User: A tyrosine stands out on a helix of the target, antibiotic biosynthesis monooxygenase from Actinomycetota, at a site where that helix lies beside a strand.

The target sequence is: MSYLNVFRYTLREDCDVAAYDALAVEMYSLAATNTEYEFESIERVAESEHSGVVLERFGSLEGARRWAKCPEHRAAMKRGRAEFYESYAGMGAVLDHEYHFDRATNTSQRSTFAE

The starting nanobody is: QVQLVESGGGSVQAGGSLRLSCAASGNTGKLQLLGWFRQAPGKEREGVAALLKDSGTTYYADSVKGRFTVSLDNAKNTVYLQMNSLKPEDTALYYCAATPFLFLDKVLSERIYLYWGQGTQVTVSA

Predicted starting complex, target first:
Amino acid sequence: MSYLNVFRYTLREDCDVAAYDALAVEMYSLAATNTEYEFESIERVAESEHSGVVLERFGSLEGARRWAKCPEHRAAMKRGRAEFYESYAGMGAVLDHEYHFDRATNTSQRSTFAE
Amino acid sequence: QVQLVESGGGSVQAGGSLRLSCAASGNTGKLQLLGWFRQAPGKEREGVAALLKDSGTTYYADSVKGRFTVSLDNAKNTVYLQMNSLKPEDTALYYCAATPFLFLDKVLSERIYLYWGQGTQVTVSA
Repeated sequence: MSYLNVFRYTLREDCDVAAYDALAVEMYSLAATNTEYEFESIERVAESEHSGVVLERFGSLEGARRWAKCPEHRAAMKRGRAEFYESYAGMGAVLDHEYHFDRATNTSQRSTFAE
Repeated sequence: QVQLVESGGGSVQAGGSLRLSCAASGNTGKLQLLGWFRQAPGKEREGVAALLKDSGTTYYADSVKGRFTVSLDNAKNTVYLQMNSLKPEDTALYYCAATPFLFLDKVLSERIYLYWGQGTQVTVSA
């Protein structure tokens, strides 16, 4: 069952945002290149230069848990708390369904993951 | 996991056109962005065009907007770059790139692209 983690963050106004972005991409690349985490996708919706929401999708809750326990990821989060984050919050859920409409490409579709 | 192979590069005079192709193979089902980048001699690699795989939405660098068109043939897993009204400044090694990461504020940033082709040379003479 696909698993979604939603992570909302706010960076300190005086932090090095370019360094934060570089660390984030390094971590996403580590997740994507190691099959043990069952990584599927990451979407970031920037609210501002210093804030946003990240949608992290995994093939299962177990894959997401292995990623949460990854030593490199834990070290990056520790660095994030020390150097970059003003605050963050997250929540996770097993996906029930998803749907998509795109007017420009005239596409419409729905997927149910309980199948 | 994903292999990208570019083709279609060559030499052309200013004002001419070229069409680049990039065939994608391997585990392509999780890709979200497909992009074209270029590197002129002595310059940093820069984003040229990008396409959202699911919706077909396209993005362009200001320097190529109105002249270049990116498109995707889903059946062939092939992305194209149609380059019209070519200028000597367009001379560069052109790379195809792809990624499972969807950062809409960074679609032309090479840092979010995980997979890269070898590049194909485009030379535009005055």

How do they meet?

Reply: All structures and binding effects here are computed predictions, not measurements, and numbering is sequential along each chain. The nanobody's CDR3 loop places Phe101 and Phe103 against that tyrosine, the target's Tyr28, while its Leu102 makes backbone hydrogen bonds with the target's Ile42 and Arg44. The binder's Asp105 and Lys106 form salt bridges with the target's Arg44 and Asp21, respectively.

User: The binder's Arg111, in CDR3, only grazes the target's Val25. What does R111L do?

Reply: Predicted binding is much stronger. Leu111 rests against Val25 and Asp21 on the target helix, and a compact nonpolar side chain probably covers the valine better than a flexible, charged one. This variant becomes the parent sequence.

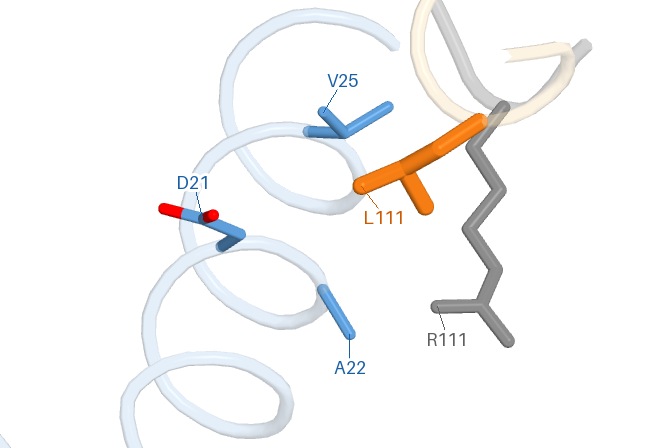
R111L near the target's Asp21, Ala22 and Val25, with the old side chain gray, the new one orange and target residues blue. In every panel, a dashed line is a polar contact in that particular model; the text counts only contacts that most of the models share.

User: The binder's Phe101 touches the target's Tyr28, Ser29, Ala32, Phe39 and Ile42. What about F101L?

Reply: It ranks better and is carried forward. Leu101 keeps only Tyr28 and Ile42, but the binder's Leu104 now reaches the target's Glu43, and its Leu114 reaches Ser29. The smaller side chain may let the rest of the loop settle more closely.

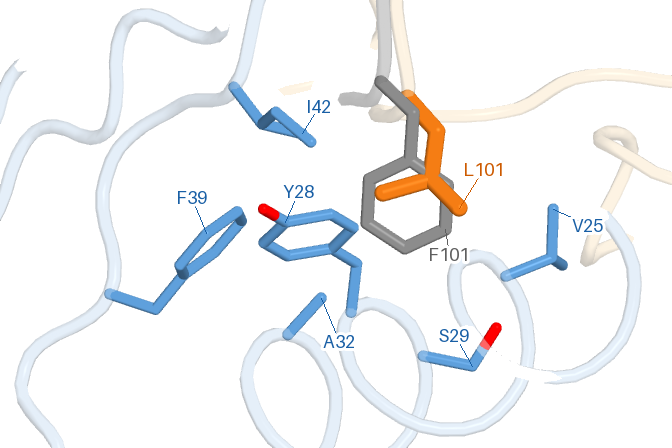
F101L among the target's Tyr28, Ser29, Ala32, Phe39 and Ile42.

User: The binder's Thr57, in CDR2, has no stable contact, while Leu101 meets the target's Tyr28 and Ile42. How does T57N/L101F fare?

Reply: The pair is predicted to weaken binding, so the parent sequence stays. Asn57 finds no partner. Phe101 regains its wider footprint, but the binder's Leu104 loses Glu43 and a backbone hydrogen bond to Arg44, and Leu114 leaves Ser29. That fits the ring disturbing the loop, though Asn57 could contribute.

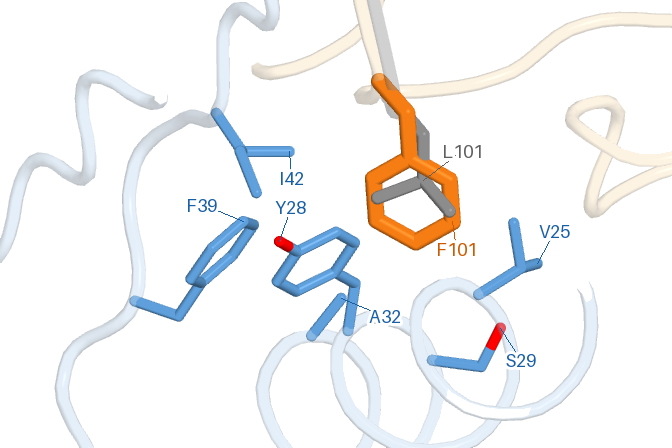
L101F beside the target's Tyr28, Phe39 and Ile42.

User: Leu114, in the binder's CDR3, lies against the target's Ser29. What happens with L114S?

Reply: It is predicted to be tolerated, with about the same rank, and is not adopted. Ser114 just brushes Ser29, suggesting that the leucine's contact adds little.

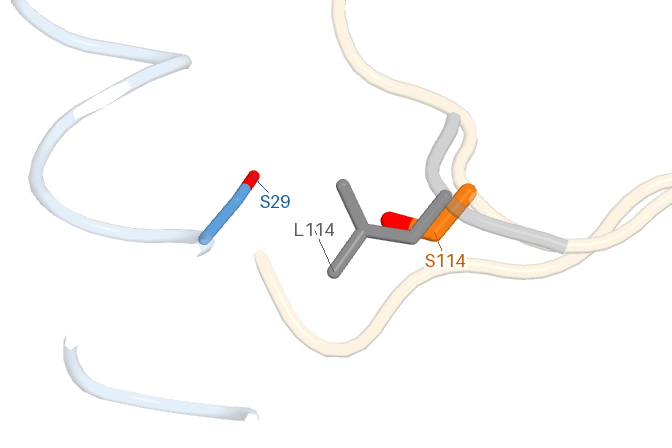
L114S next to the target's Ser29.

User: The binder's Phe103 nestles among the target's Val25, Tyr28, Ile42 and Arg44. What does F103R do?

Reply: This variant ranks far worse and is dropped. No reliable binding arrangement emerges, so its contacts cannot be described. Arginine would put a positive charge in a largely nonpolar patch beside Arg44, a plausible reason for the loss.

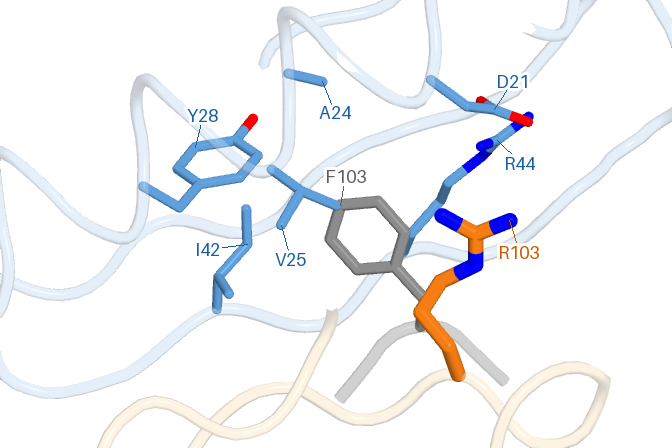
F103R with the target's Val25, Tyr28, Ile42 and Arg44.

User: In CDR3, Pro100 lightly touches the target's Ala32 and Ile42, while Asp105 pairs with its Arg44 and contacts Ala46. And P100V/D105Y?

Reply: Together they are predicted to be severely damaging, and neither is kept. The nanobody cannot be placed with confidence. Tyrosine cannot make the salt bridge, and losing proline may loosen the loop, but the effects cannot be separated.

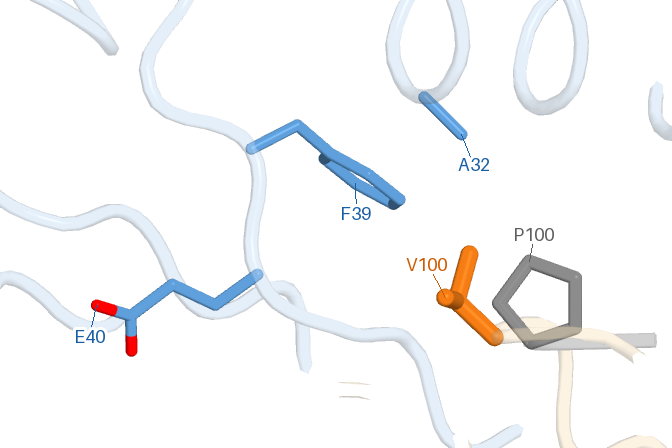
P100V near the target's Ala32, Phe39 and Glu40.

User: What if the binder's Leu114, still against the target's Ser29, undergoes L114I?

Reply: Predicted binding is essentially unchanged, and the parent sequence keeps leucine. Ile114 also contacts Ser29. With leucine, isoleucine and serine ranking alike, this position seems undemanding.

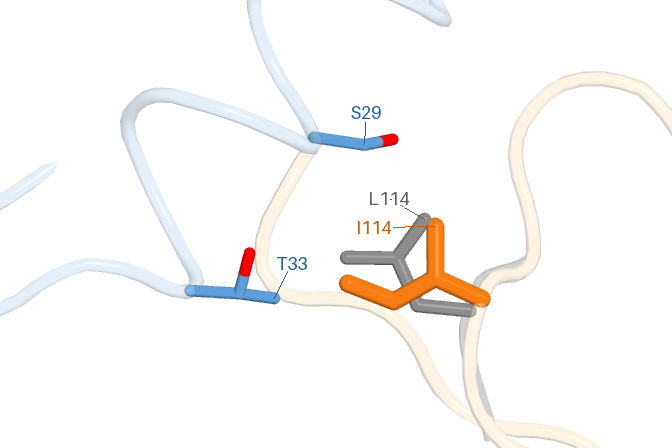
L114I beside the target's Ser29 and Thr33.

User: How does F103N affect the binder position that touches the target's Val25, Tyr28, Ile42 and Arg44?

Reply: The variant is expected to be a much weaker binder and is set aside. Again, no trustworthy arrangement is found. Asparagine is neutral, so charge alone cannot explain both results here. More likely, the patch needs the broad nonpolar surface that phenylalanine supplies.

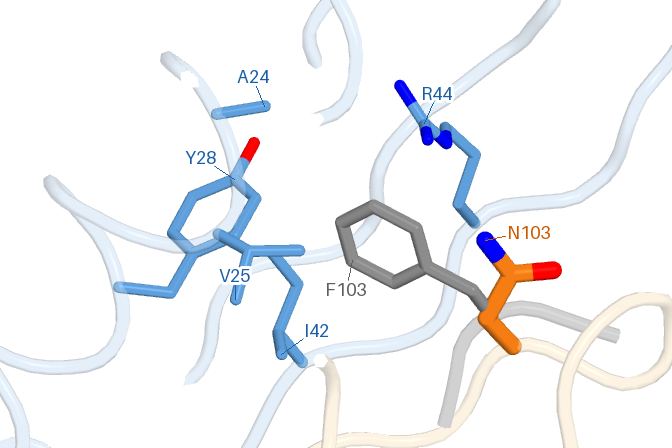
F103N among the target's Ala24, Val25, Tyr28, Ile42 and Arg44.

User: The binder's Gln32, in CDR1, skims the target's Ser41, and Leu52, in CDR2, makes no lasting contact. What about Q32R/L52I?

Reply: This pair is predicted to strengthen binding, and both mutations enter the parent sequence. Arg32 lies along Ser41 and forms a salt bridge with the target's Glu43, while Ile52 still has no steady partner. The charge pairing is an appealing explanation, but neither mutation is tested alone.

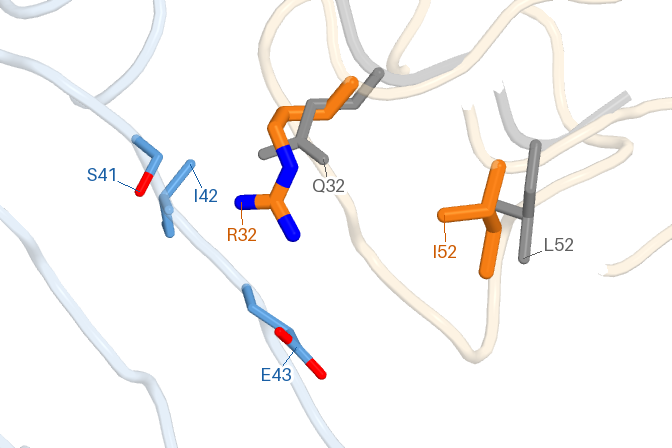
Q32R/L52I with the target's Ser41, Ile42 and Glu43.

User: The binder's Leu101 contacts the target's Tyr28 and Ile42, and Glu110, also in CDR3, has no regular contact. What does L101F/E110D give?

Reply: Predicted binding is far weaker, so the parent sequence stands. Phe101 spreads onto Ser29, Ala32 and Phe39, and Asp110 remains unengaged. The binder's Lys30 trades its hydrogen bond to Phe39's backbone for contact with Glu40, and its Ser55 and Thr57 gain hydrogen bonds to the target's Thr105 and Asp102. Meanwhile, Phe103 loses the target's Ala24 and Leu104 loses Glu43. The nanobody may be shifting to a poorer fit, though the cause is not isolated.

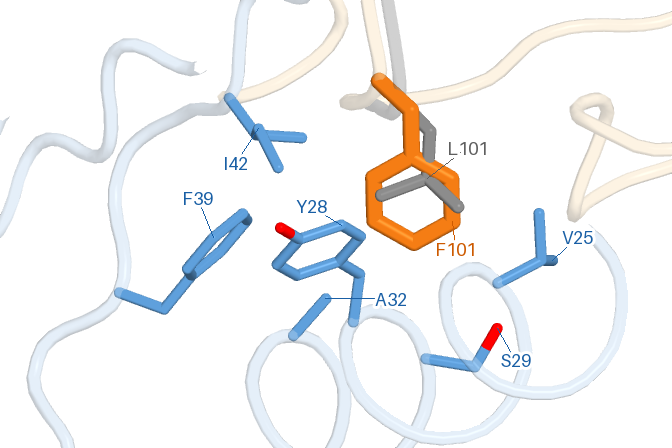
L101F against the target's Tyr28, Ser29, Ala32, Phe39 and Ile42.

User: The binder's Leu111 covers the target's Asp21 and Val25, and Ile112 makes slight contact with Val25. How about L111R/I112V?

Reply: It ranks worse and is not retained. Arg111 touches Ala22 and Val25, Val112 still only grazes Val25, and the binder's Leu104 picks up the target's Val45. The result agrees with the earlier preference for leucine over arginine, although Val112 may share responsibility.

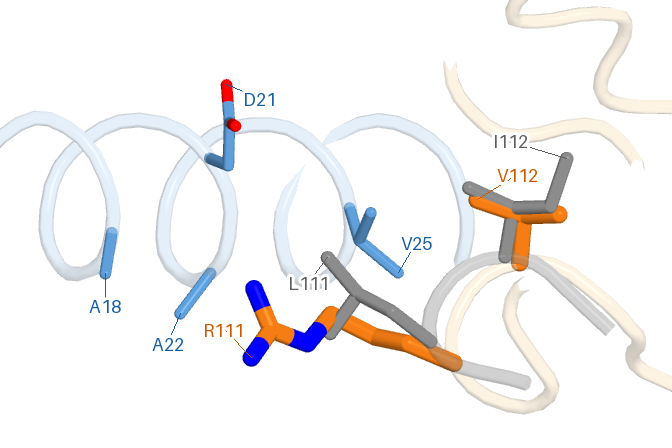
L111R/I112V near the target's Asp21, Ala22 and Val25.

User: The binder's Leu102 bonds through its backbone to the target's Ile42 and Arg44 and leans on Glu43. What follows from L102H?

Reply: A large weakening of binding is predicted, and leucine stays. His102 keeps those contacts, but the binder's Arg32 loses its salt bridge to Glu43, Leu104 leaves Glu43, and Phe103 leaves Ala24. The polar ring may interfere with how its neighbors sit against the target.

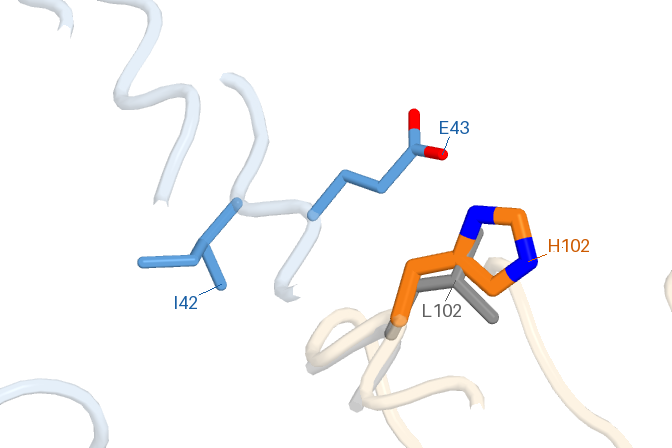
L102H beside the target's Ile42 and Glu43.

User: The binder's Glu110 has no steady contact with the target. What does E110D do by itself?

Reply: It ranks about level with the parent sequence, which is unchanged. Asp110 keeps the charge and likewise finds no partner. This points to Phe101 as the main liability in L101F/E110D.

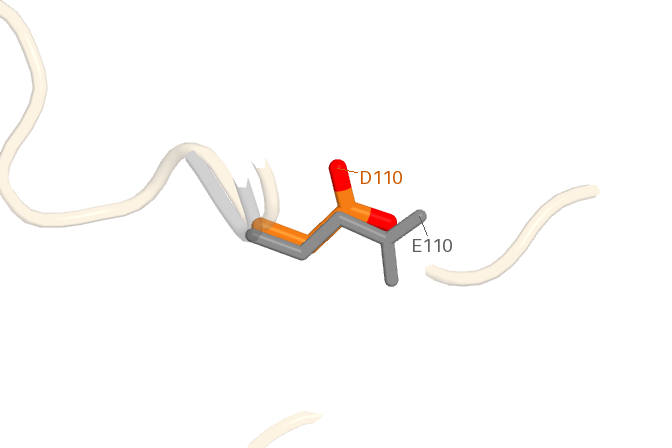
E110D, with no target residue close enough to be drawn.

User: Gly29, in the binder's CDR1, makes no stable contact, and Leu101 meets the target's Tyr28 and Ile42. And G29S/L101F?

Reply: That combination is predicted to be highly damaging and is discarded. The binder's new serine has no steady partner, and Phe101 again touches more of the target. Yet Phe103 loses Ala24, Leu104 loses Glu43, and Leu114 loses the target's Ser29. Replacing glycine may matter too, but every return to Phe101 coincides with lost contacts elsewhere in CDR3.

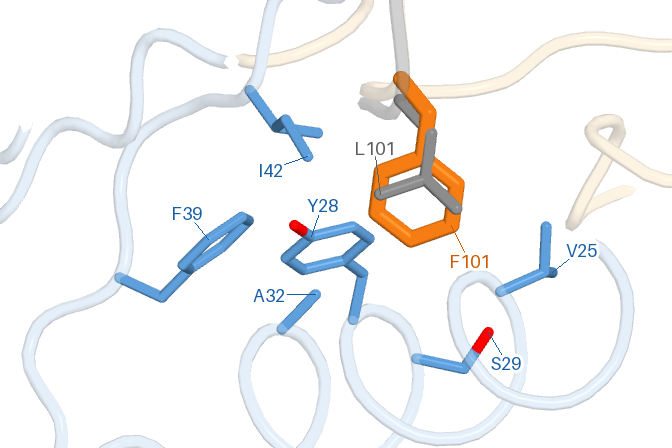
L101F amid the target's Val25, Tyr28, Phe39 and Ile42.

User: The binder's Leu102 sits against the target's Glu43, with backbone bonds to Ile42 and Arg44. How does L102R compare?

Reply: It is expected to be a weaker binder, so leucine remains. Arg102 preserves those contacts and adds a salt bridge to Glu43, but the binder's Arg32 loses its own, and Phe103 loses Ala24. As with histidine, the replacement seems to disrupt its neighbors, and the new bridge merely replaces an existing one.

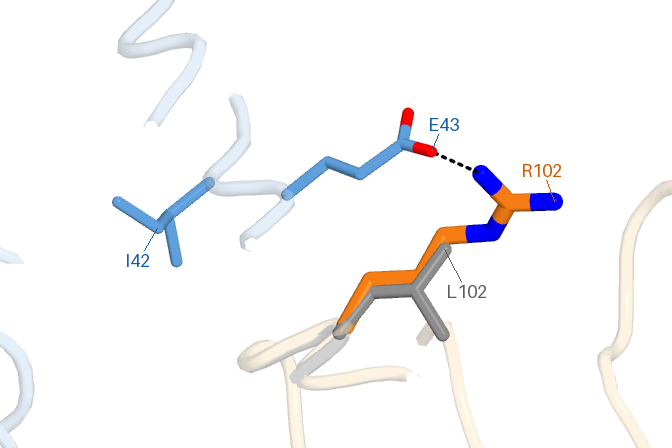
L102R next to the target's Ile42 and Glu43.

User: The binder's Leu111 rests on the target's Asp21 and Val25. What is the effect of L111S?

Reply: Predicted binding is weaker, and the mutation is not kept. Ser111 hardly reaches Val25 and no longer contacts Asp21. Taken with the arginine results, this suggests that the spot favors a side chain that is both sizable and nonpolar.

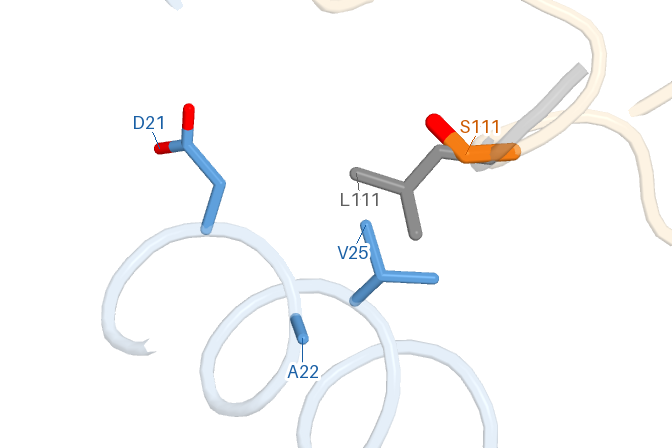
L111S near the target's Asp21, Ala22 and Val25.

User: Which design ranks best overall?

Reply: The one carrying Q32R/L52I/F101L/R111L. It ranks far better than the start, and its interface is predicted with confidence.

Its sequence is: QVQLVESGGGSVQAGGSLRLSCAASGNTGKLRLLGWFRQAPGKEREGVAALIKDSGTTYYADSVKGRFTVSLDNAKNTVYLQMNSLKPEDTALYYCAATPLLFLDKVLSELIYLYWGQGTQVTVSA

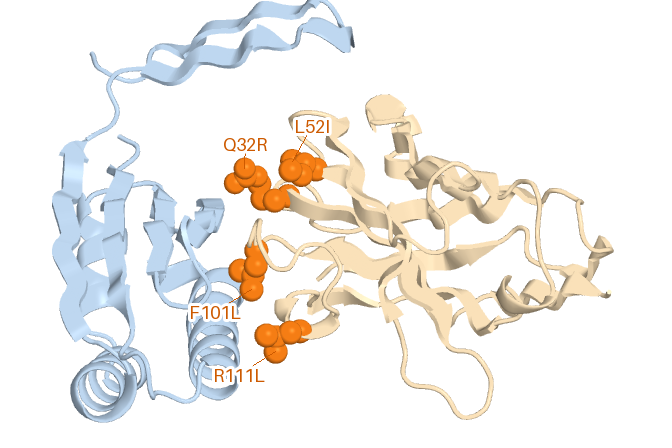
The final complex, with the target pale blue, the binder pale orange and side chains that differ from the start as orange spheres.

User: What does this target want from a binder?

Reply: The predictions favor a CDR3 that pairs its backbone with the target strand, through Leu102 and Leu104, while covering the adjacent helix with nonpolar side chains. Phe103 is central, contacting the target's Ala24, Val25, Tyr28, Ile42 and Arg44. Leucine is favored at binder position 101 against Tyr28 and Ile42, at 102 against Glu43, and at 111 over Asp21 and Val25.

Around this core, the best design pairs its Arg32, Asp105 and Lys106 with the target's Glu43, Arg44 and Asp21, respectively, though no variant isolates those bridges. Binder positions 110 and 114 tolerate the mutations tried.

The predictions argue against polar or charged replacements at 102, 103 and 111, phenylalanine at 101, and changing Pro100 and Asp105 together. They favor side chains that fit alongside their neighbors over ones that gain contacts at those neighbors' expense.